# Tuning a nanobody against a Bacillus ArsR family regulator

The starting design is a 119-residue nanobody that rests against loops, a helix and a strand of an ArsR family transcriptional regulator from Bacillus. CDR3 supplies much of the interface, with help from CDR1, CDR2 and the framework. All structures and binding outcomes here come from computation, and none has been measured.

Target sequence: MSDEQLTDLFKALSNTTRLRIVQLLKDPEKNFPPQFPNQRGEDFPGGVCAGDIQNKIGLVQSTTSRNLSLLQRCGLLENKSVGKWSYYRRNEKVIKQLDCFIRKIL

Starting nanobody: QLQLVESGGGLVQPGGSLRLSCEASGSGVRLLDGAWYRQAPGKQRELVAWISERGDTGYADSVKGRFTISRDNAKNTVYLQMNSLRPEDTAIYYCAAAVEIRGLPSNHWGKGTPVTVSS

Predicted starting complex, target first:
Amino acid sequence: MSDEQLTDLFKALSNTTRLRIVQLLKDPEKNFPPQFPNQRGEDFPGGVCAGDIQNKIGLVQSTTSRNLSLLQRCGLLENKSVGKWSYYRRNEKVIKQLDCFIRKIL
Amino acid sequence: QLQLVESGGGLVQPGGSLRLSCEASGSGVRLLDGAWYRQAPGKQRELVAWISERGDTGYADSVKGRFTISRDNAKNTVYLQMNSLRPEDTAIYYCAAAVEIRGLPSNHWGKGTPVTVSS
């Protein structure tokens, strides 16, 4: 990971709402309603639709969308869109790289 | 505000029938997909049946041929017709619904309706 990528990750996580979104998505079956299999598809396990994330964090749609887009652009979340549904899940590869950086470099 | 209201549960003898209803009510609410889950005491919640916006359906193997899921779009309601009920069908039955409010789809659980099949 470049210093620029790492800086973007830390900037994204330096907000309580974005931190909470990432933490809630660690256990999506505990924290969110079931996601319908015919909508999300089997190729995106752990994905939660934007509406369910909004309902869980309790913010307006524009704020929720901005935070999800920021987390997706920096690489902490992955996105899959199916029609009107927008699903988000943790990018576990990126989170593992961040964990390794913290433990071995910082 | 969106509410999912389940009804139709109760006590029934083995071999009997029940019809569960789940109405998605609220201003500007449109039902997209519906599902029924159940949870028996000490067990994990399991999917029983689902129905898509287009009317495609799926069932758990344990209920195929006995249960039928259906919908009434005019009433924003999902139904589960449960026939040939067995003691093993005893559970709390939960409606799950995908709805659209102002173009944003989301998923919701009902409160649950108990079903007891006693012998």

Residues are numbered sequentially along each chain, not by an antibody scheme. The target's P33 to Q39 loop lies against nanobody residues D33, A35, Y37, W50 and W109. Target W85 meets the binder's L32, A98 and P105, and target K84 pairs with binder E100. Binder N107 reaches between the loop, W85 and the target's helical D52.

## Trial 1

Q: What does A96->V do at the base of CDR3, where alanine only grazes target P34 and F36?

A: It ranks better than the start and becomes the current lead. Valine packs against both residues, so its two extra methyl groups probably fill spare room beside these nonpolar rings.

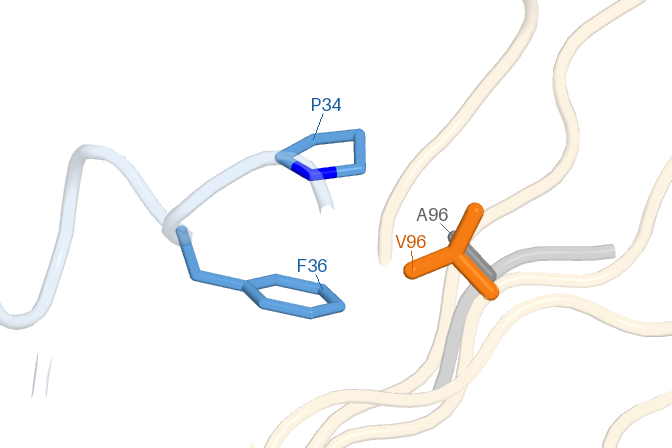
A96->V near target P34 and F36, with the old side chain gray, the new one orange and target residues blue. Dashes in these pictures mark polar contacts in a single prediction; the text goes by what most predictions agree on, which may be fewer bonds.

## Trial 2

Q: CDR3's S106 rests on target G51. How does S106->T fare?

A: It underperforms in silico, and serine stays. Threonine still meets G51, and binder W50 gains contact with target P37, so the contacts do not explain the decline. The branched side chain may sit awkwardly against the helix.

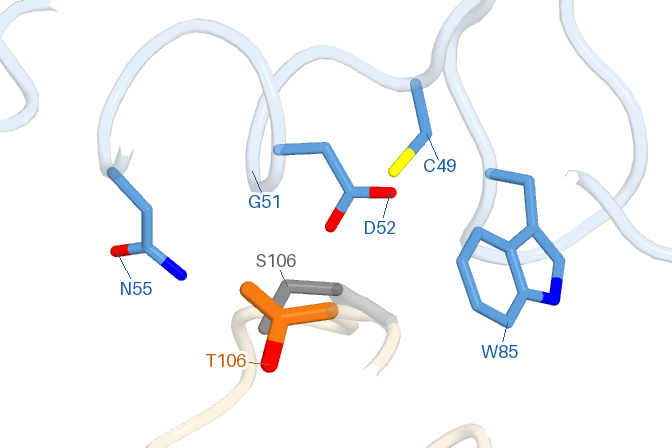
S106->T with target G51, D52 and N55.

## Trial 3

Q: What about L104->I, at a CDR3 leucine touching target G51 and Q61?

A: The substitution is predicted to be neutral and is not kept. Isoleucine retains Q61 but leaves G51, suggesting that this particular contact matters little.

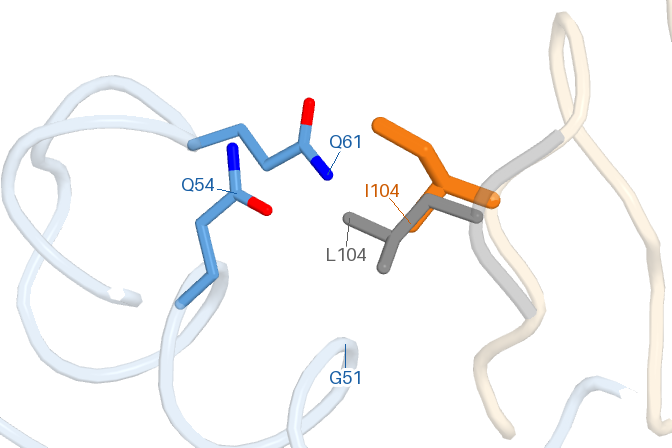
L104->I with target G51, Q54 and Q61.

## Trial 4

Q: In CDR1, D33 lies against target F36 and hydrogen bonds to Q39. What follows from D33->T?

A: The variant ranks about level with the current lead, which stays. Threonine keeps the F36 contact without the hydrogen bond, so that bond is probably worth little.

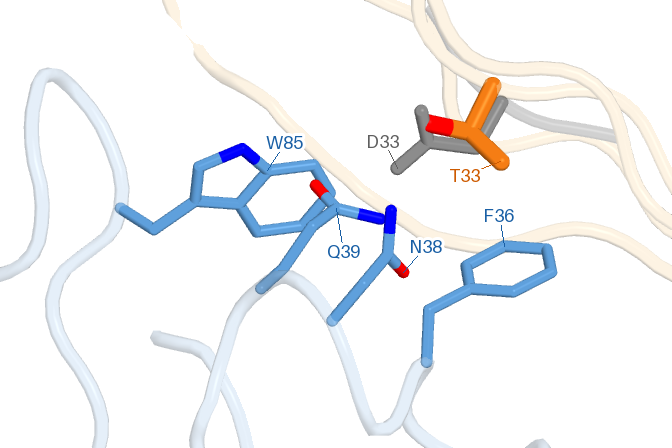
D33->T with target F36, N38, Q39 and W85.

## Trial 5

Q: CDR3's N107 nestles among target P33, F36, D52 and W85, hydrogen bonds to Q35 and D52, and adds a backbone hydrogen bond to D52. What does N107->S do?

A: It ranks far worse and is dropped. No reliable pose emerges, so new contacts cannot be read. Serine is probably too short to replace an amide that can donate and accept several hydrogen bonds at once.

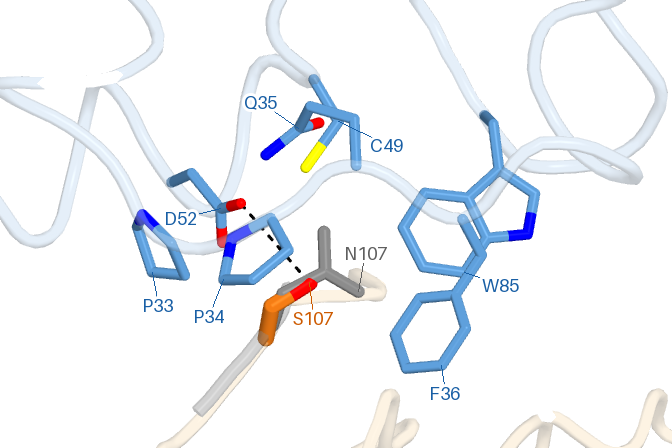
N107->S with target P33, Q35, F36, D52 and W85.

## Trial 6

Q: How does P105->L affect a CDR3 position that leans on target K84 and W85?

A: It is predicted to be harmless but brings no gain, so proline remains. Leucine touches the same pair, while binder L104 shifts from target Q61 to Q54. Proline's rigid ring seems dispensable here.

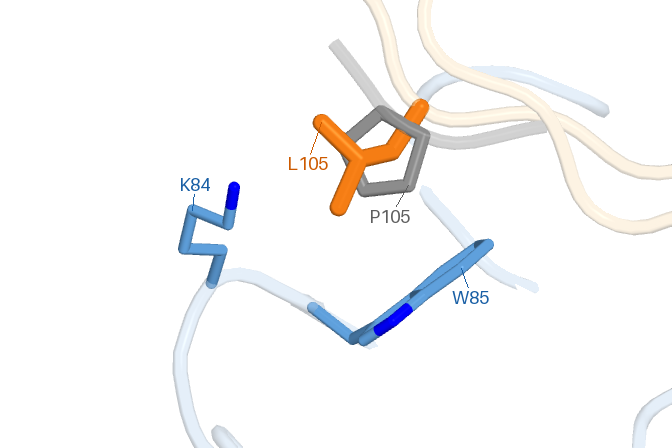
P105->L with target K84 and W85.

## Trial 7

Q: D56 in CDR2 makes no consistent contact with the target. What happens with D56->S?

A: The ranking hardly moves, and the current lead stands. Serine has no lasting partner either, which likely explains why removing the charge matters so little.

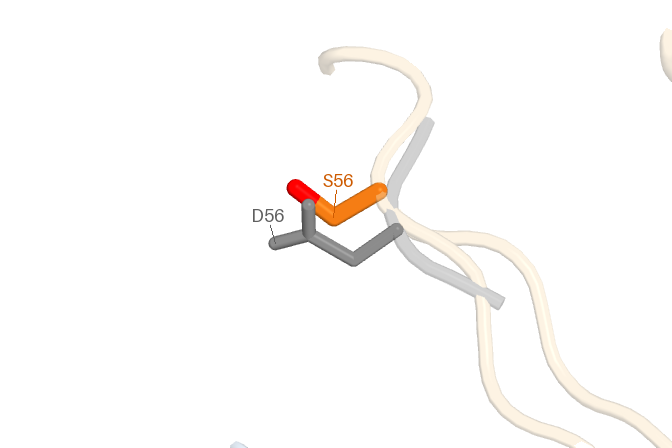
D56->S, with no target residue near enough to draw.

## Trial 8

Q: What does N107->W do in place of the asparagine that bonds to target Q35 and D52 amid P33, F36 and W85?

A: The calculation strongly disfavors it, and asparagine stays. The complex cannot be placed with confidence. A bulky indole probably crowds the site and cannot reproduce the amide's hydrogen bonds.

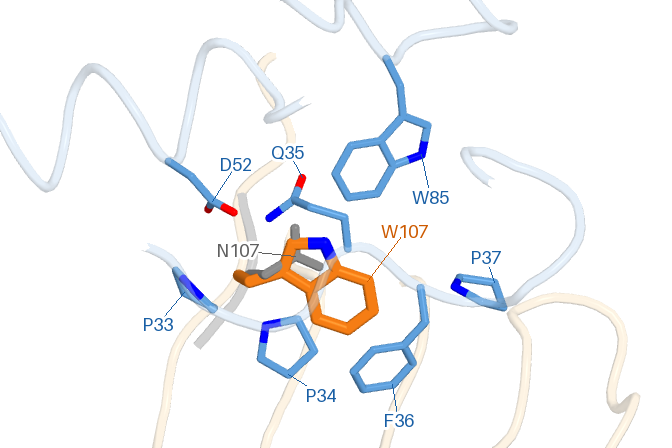
N107->W with target P33, Q35, F36, D52 and W85.

## Trial 9

Q: CDR3's A98 packs against target F36 and W85. How does A98->G turn out?

A: It is predicted to be beneficial and joins V96 in the current lead. Glycine only brushes the two rings, so the contacts offer no clear reason. Losing the methyl may ease crowding or let the backbone settle differently.

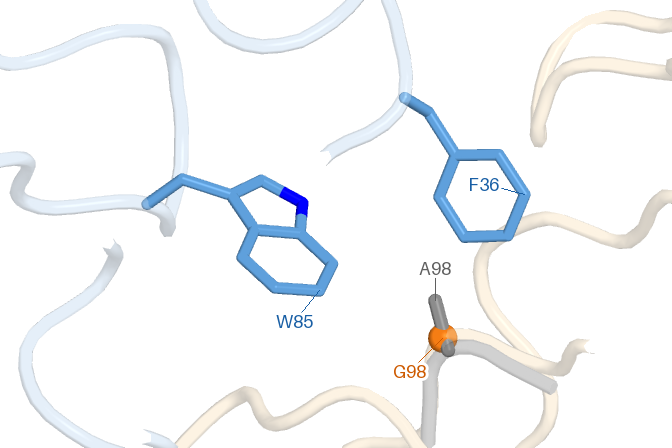
A98->G with target F36 and W85.

## Trial 10

Q: Binder D33 touches target F36 and Q39, with a hydrogen bond to the latter. What comes of D33->W?

A: It outperforms the current lead in silico by a wide margin and is carried forward. Tryptophan gives up Q39 and spreads across target Q35, F36, P37 and W85. The surroundings rearrange too: target F36 leaves binder A35, V96 and N107 for W50 and S52, and W50 also gains target P37.

Since threonine was neutral here, removing the charge is unlikely to be enough. The gain more plausibly comes from a broad ring bridging the target's loop and W85.

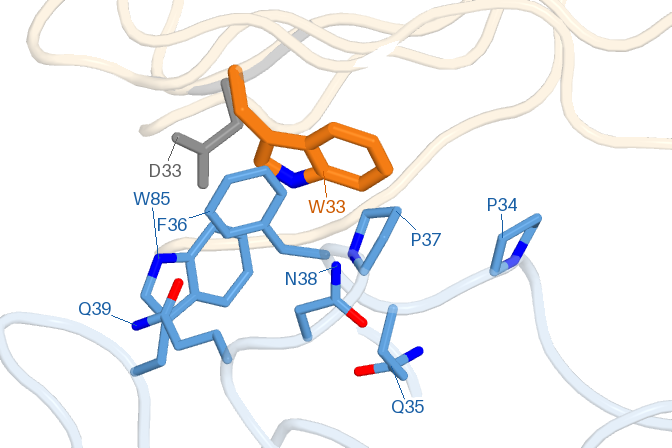
D33->W with target Q35, F36, P37, Q39 and W85.

## Trial 11

Q: H108 in CDR3 skims target P33 and N55. What is the effect of H108->L?

A: It is predicted to be harmful, so histidine is retained. Leucine keeps only a faint contact with P33. A polar side chain may suit the spot beside N55, though such light contacts are thin evidence.

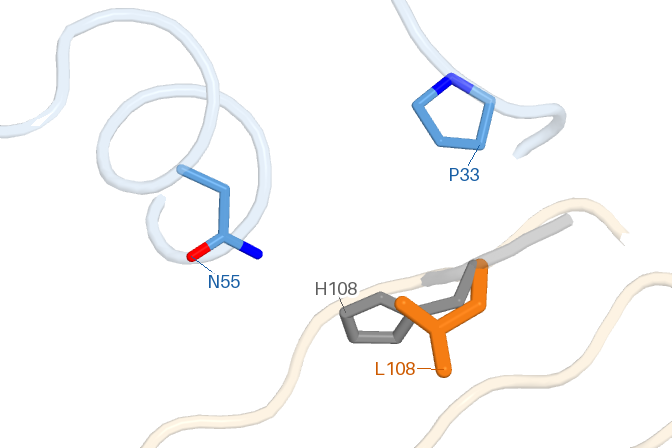
H108->L with target P33 and N55.

## Trial 12

Q: What happens with L32->N, where a CDR1 leucine lies on target W85?

A: The two rank about the same, and leucine stays. Asparagine keeps the packing and adds a hydrogen bond to W85, while binder L104 loses target G51. The new bond may merely repay the cost of taking an amide out of water.

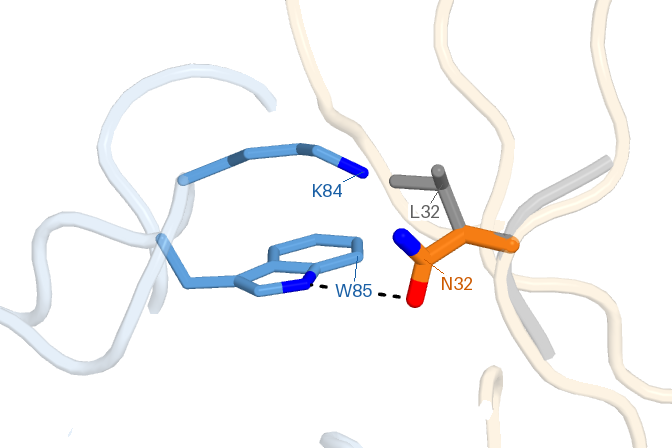
L32->N with target K84 and W85.

## Trial 13

Q: CDR1's R30 puts a positive charge near target K84. How does R30->K compare?

A: The calculation shows no real preference, leaving the current lead unchanged. Lysine is also positive and also close to K84, so any repulsion presumably persists.

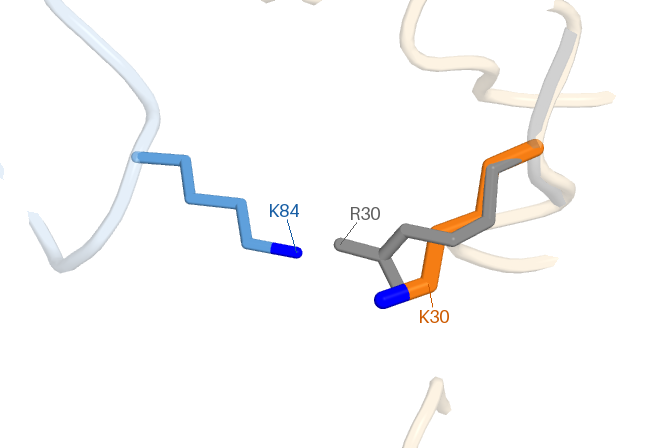
R30->K with target K84.

## Trial 14

Q: S52 in CDR2 now touches target F36. What does S52->F bring?

A: It ranks worse and is set aside. Phenylalanine still meets F36, as binder L47 now does, but W33 loses target Q35 and W50 loses target P37. The added ring seems to disturb the fit of both binder tryptophans.

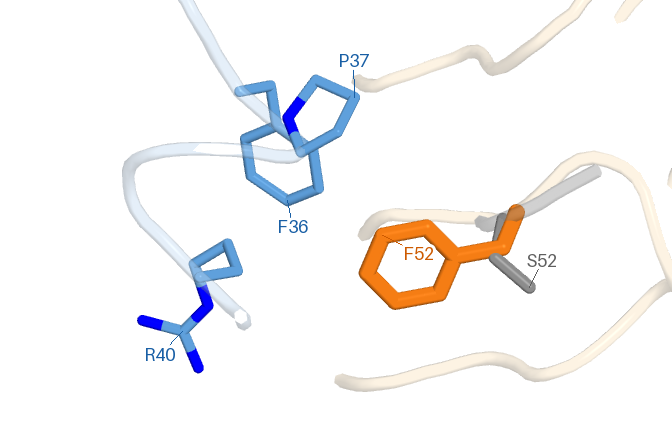
S52->F with target F36, P37 and R40.

## Trial 15

Q: Binder N107 still bonds to target Q35 and D52 and lies against P33 and W85. How does N107->Y fare?

A: It is predicted to be strongly deleterious and is discarded. As with serine and tryptophan, there is no trustworthy pose. Smaller and larger replacements alike fall far behind, pointing to a need for asparagine's particular shape and hydrogen bonding.

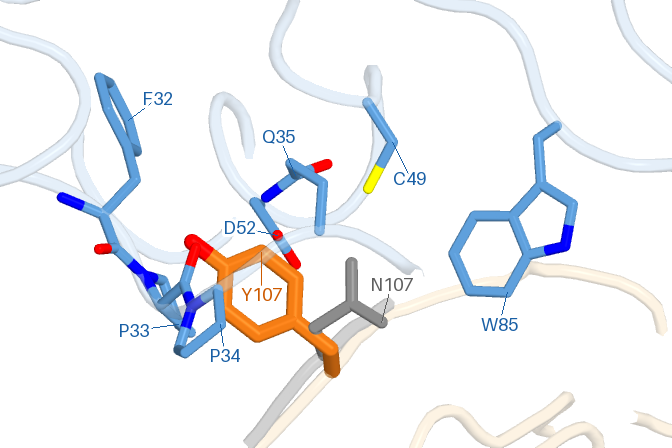
N107->Y laid onto the earlier design's pose, with target P33, Q35, D52 and W85.

## Trial 16

Q: Binder V96 now rests on target P34. What does V96->I change?

A: The predicted effect is neutral, and valine stays. Isoleucine holds P34, while binder W109 loses target P33. The extra carbon appears to add nothing useful.

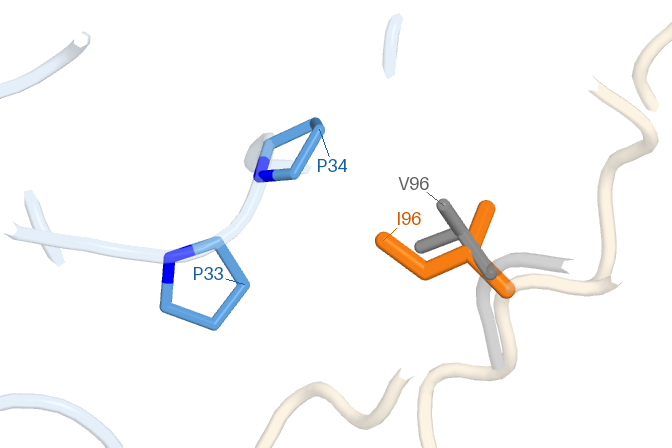
V96->I with target P33 and P34.

## The final design

The best design carries A96->V/A98->G/D33->W. It ranks far better than the start, and its interface is predicted with confidence.

Final nanobody: QLQLVESGGGLVQPGGSLRLSCEASGSGVRLLWGAWYRQAPGKQRELVAWISERGDTGYADSVKGRFTISRDNAKNTVYLQMNSLRPEDTAIYYCVAGVEIRGLPSNHWGKGTPVTVSS

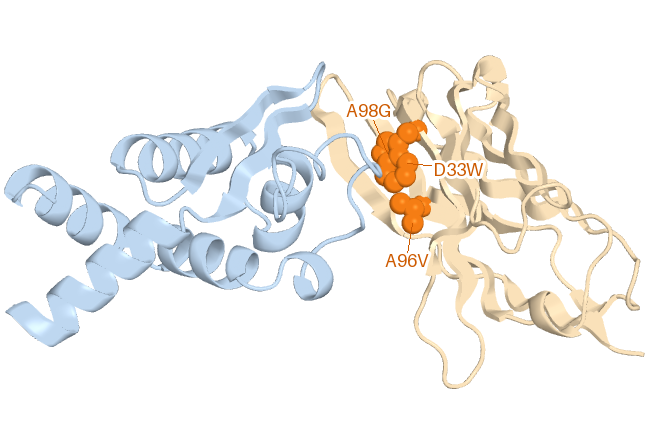
The final complex, with the target pale blue, the binder pale orange and side chains that differ from the start as orange spheres.

## What this target wants from a binder

The predictions favor two anchors on the binder. One is asparagine at 107, hydrogen bonded to target Q35 and D52. The other is tryptophan at 33, covering target Q35, F36, P37 and W85. Around them, the calculation prefers a branched nonpolar residue at 96 against target P34, and glycine over alanine at 98.

In the final model, binder Y37, L47, W50 and W109 line the target's proline-rich loop, and E53 and E100 form salt bridges with target K84, though none of these was varied. Binder positions 30, 32, 56, 104 and 105 each tolerate the one substitution tried.

Above all, the predictions argue against replacing binder N107. They also favor serine over phenylalanine at 52, serine over threonine at 106, and histidine over leucine at 108, so added nonpolar bulk is expected to help only where the interface has a place for it.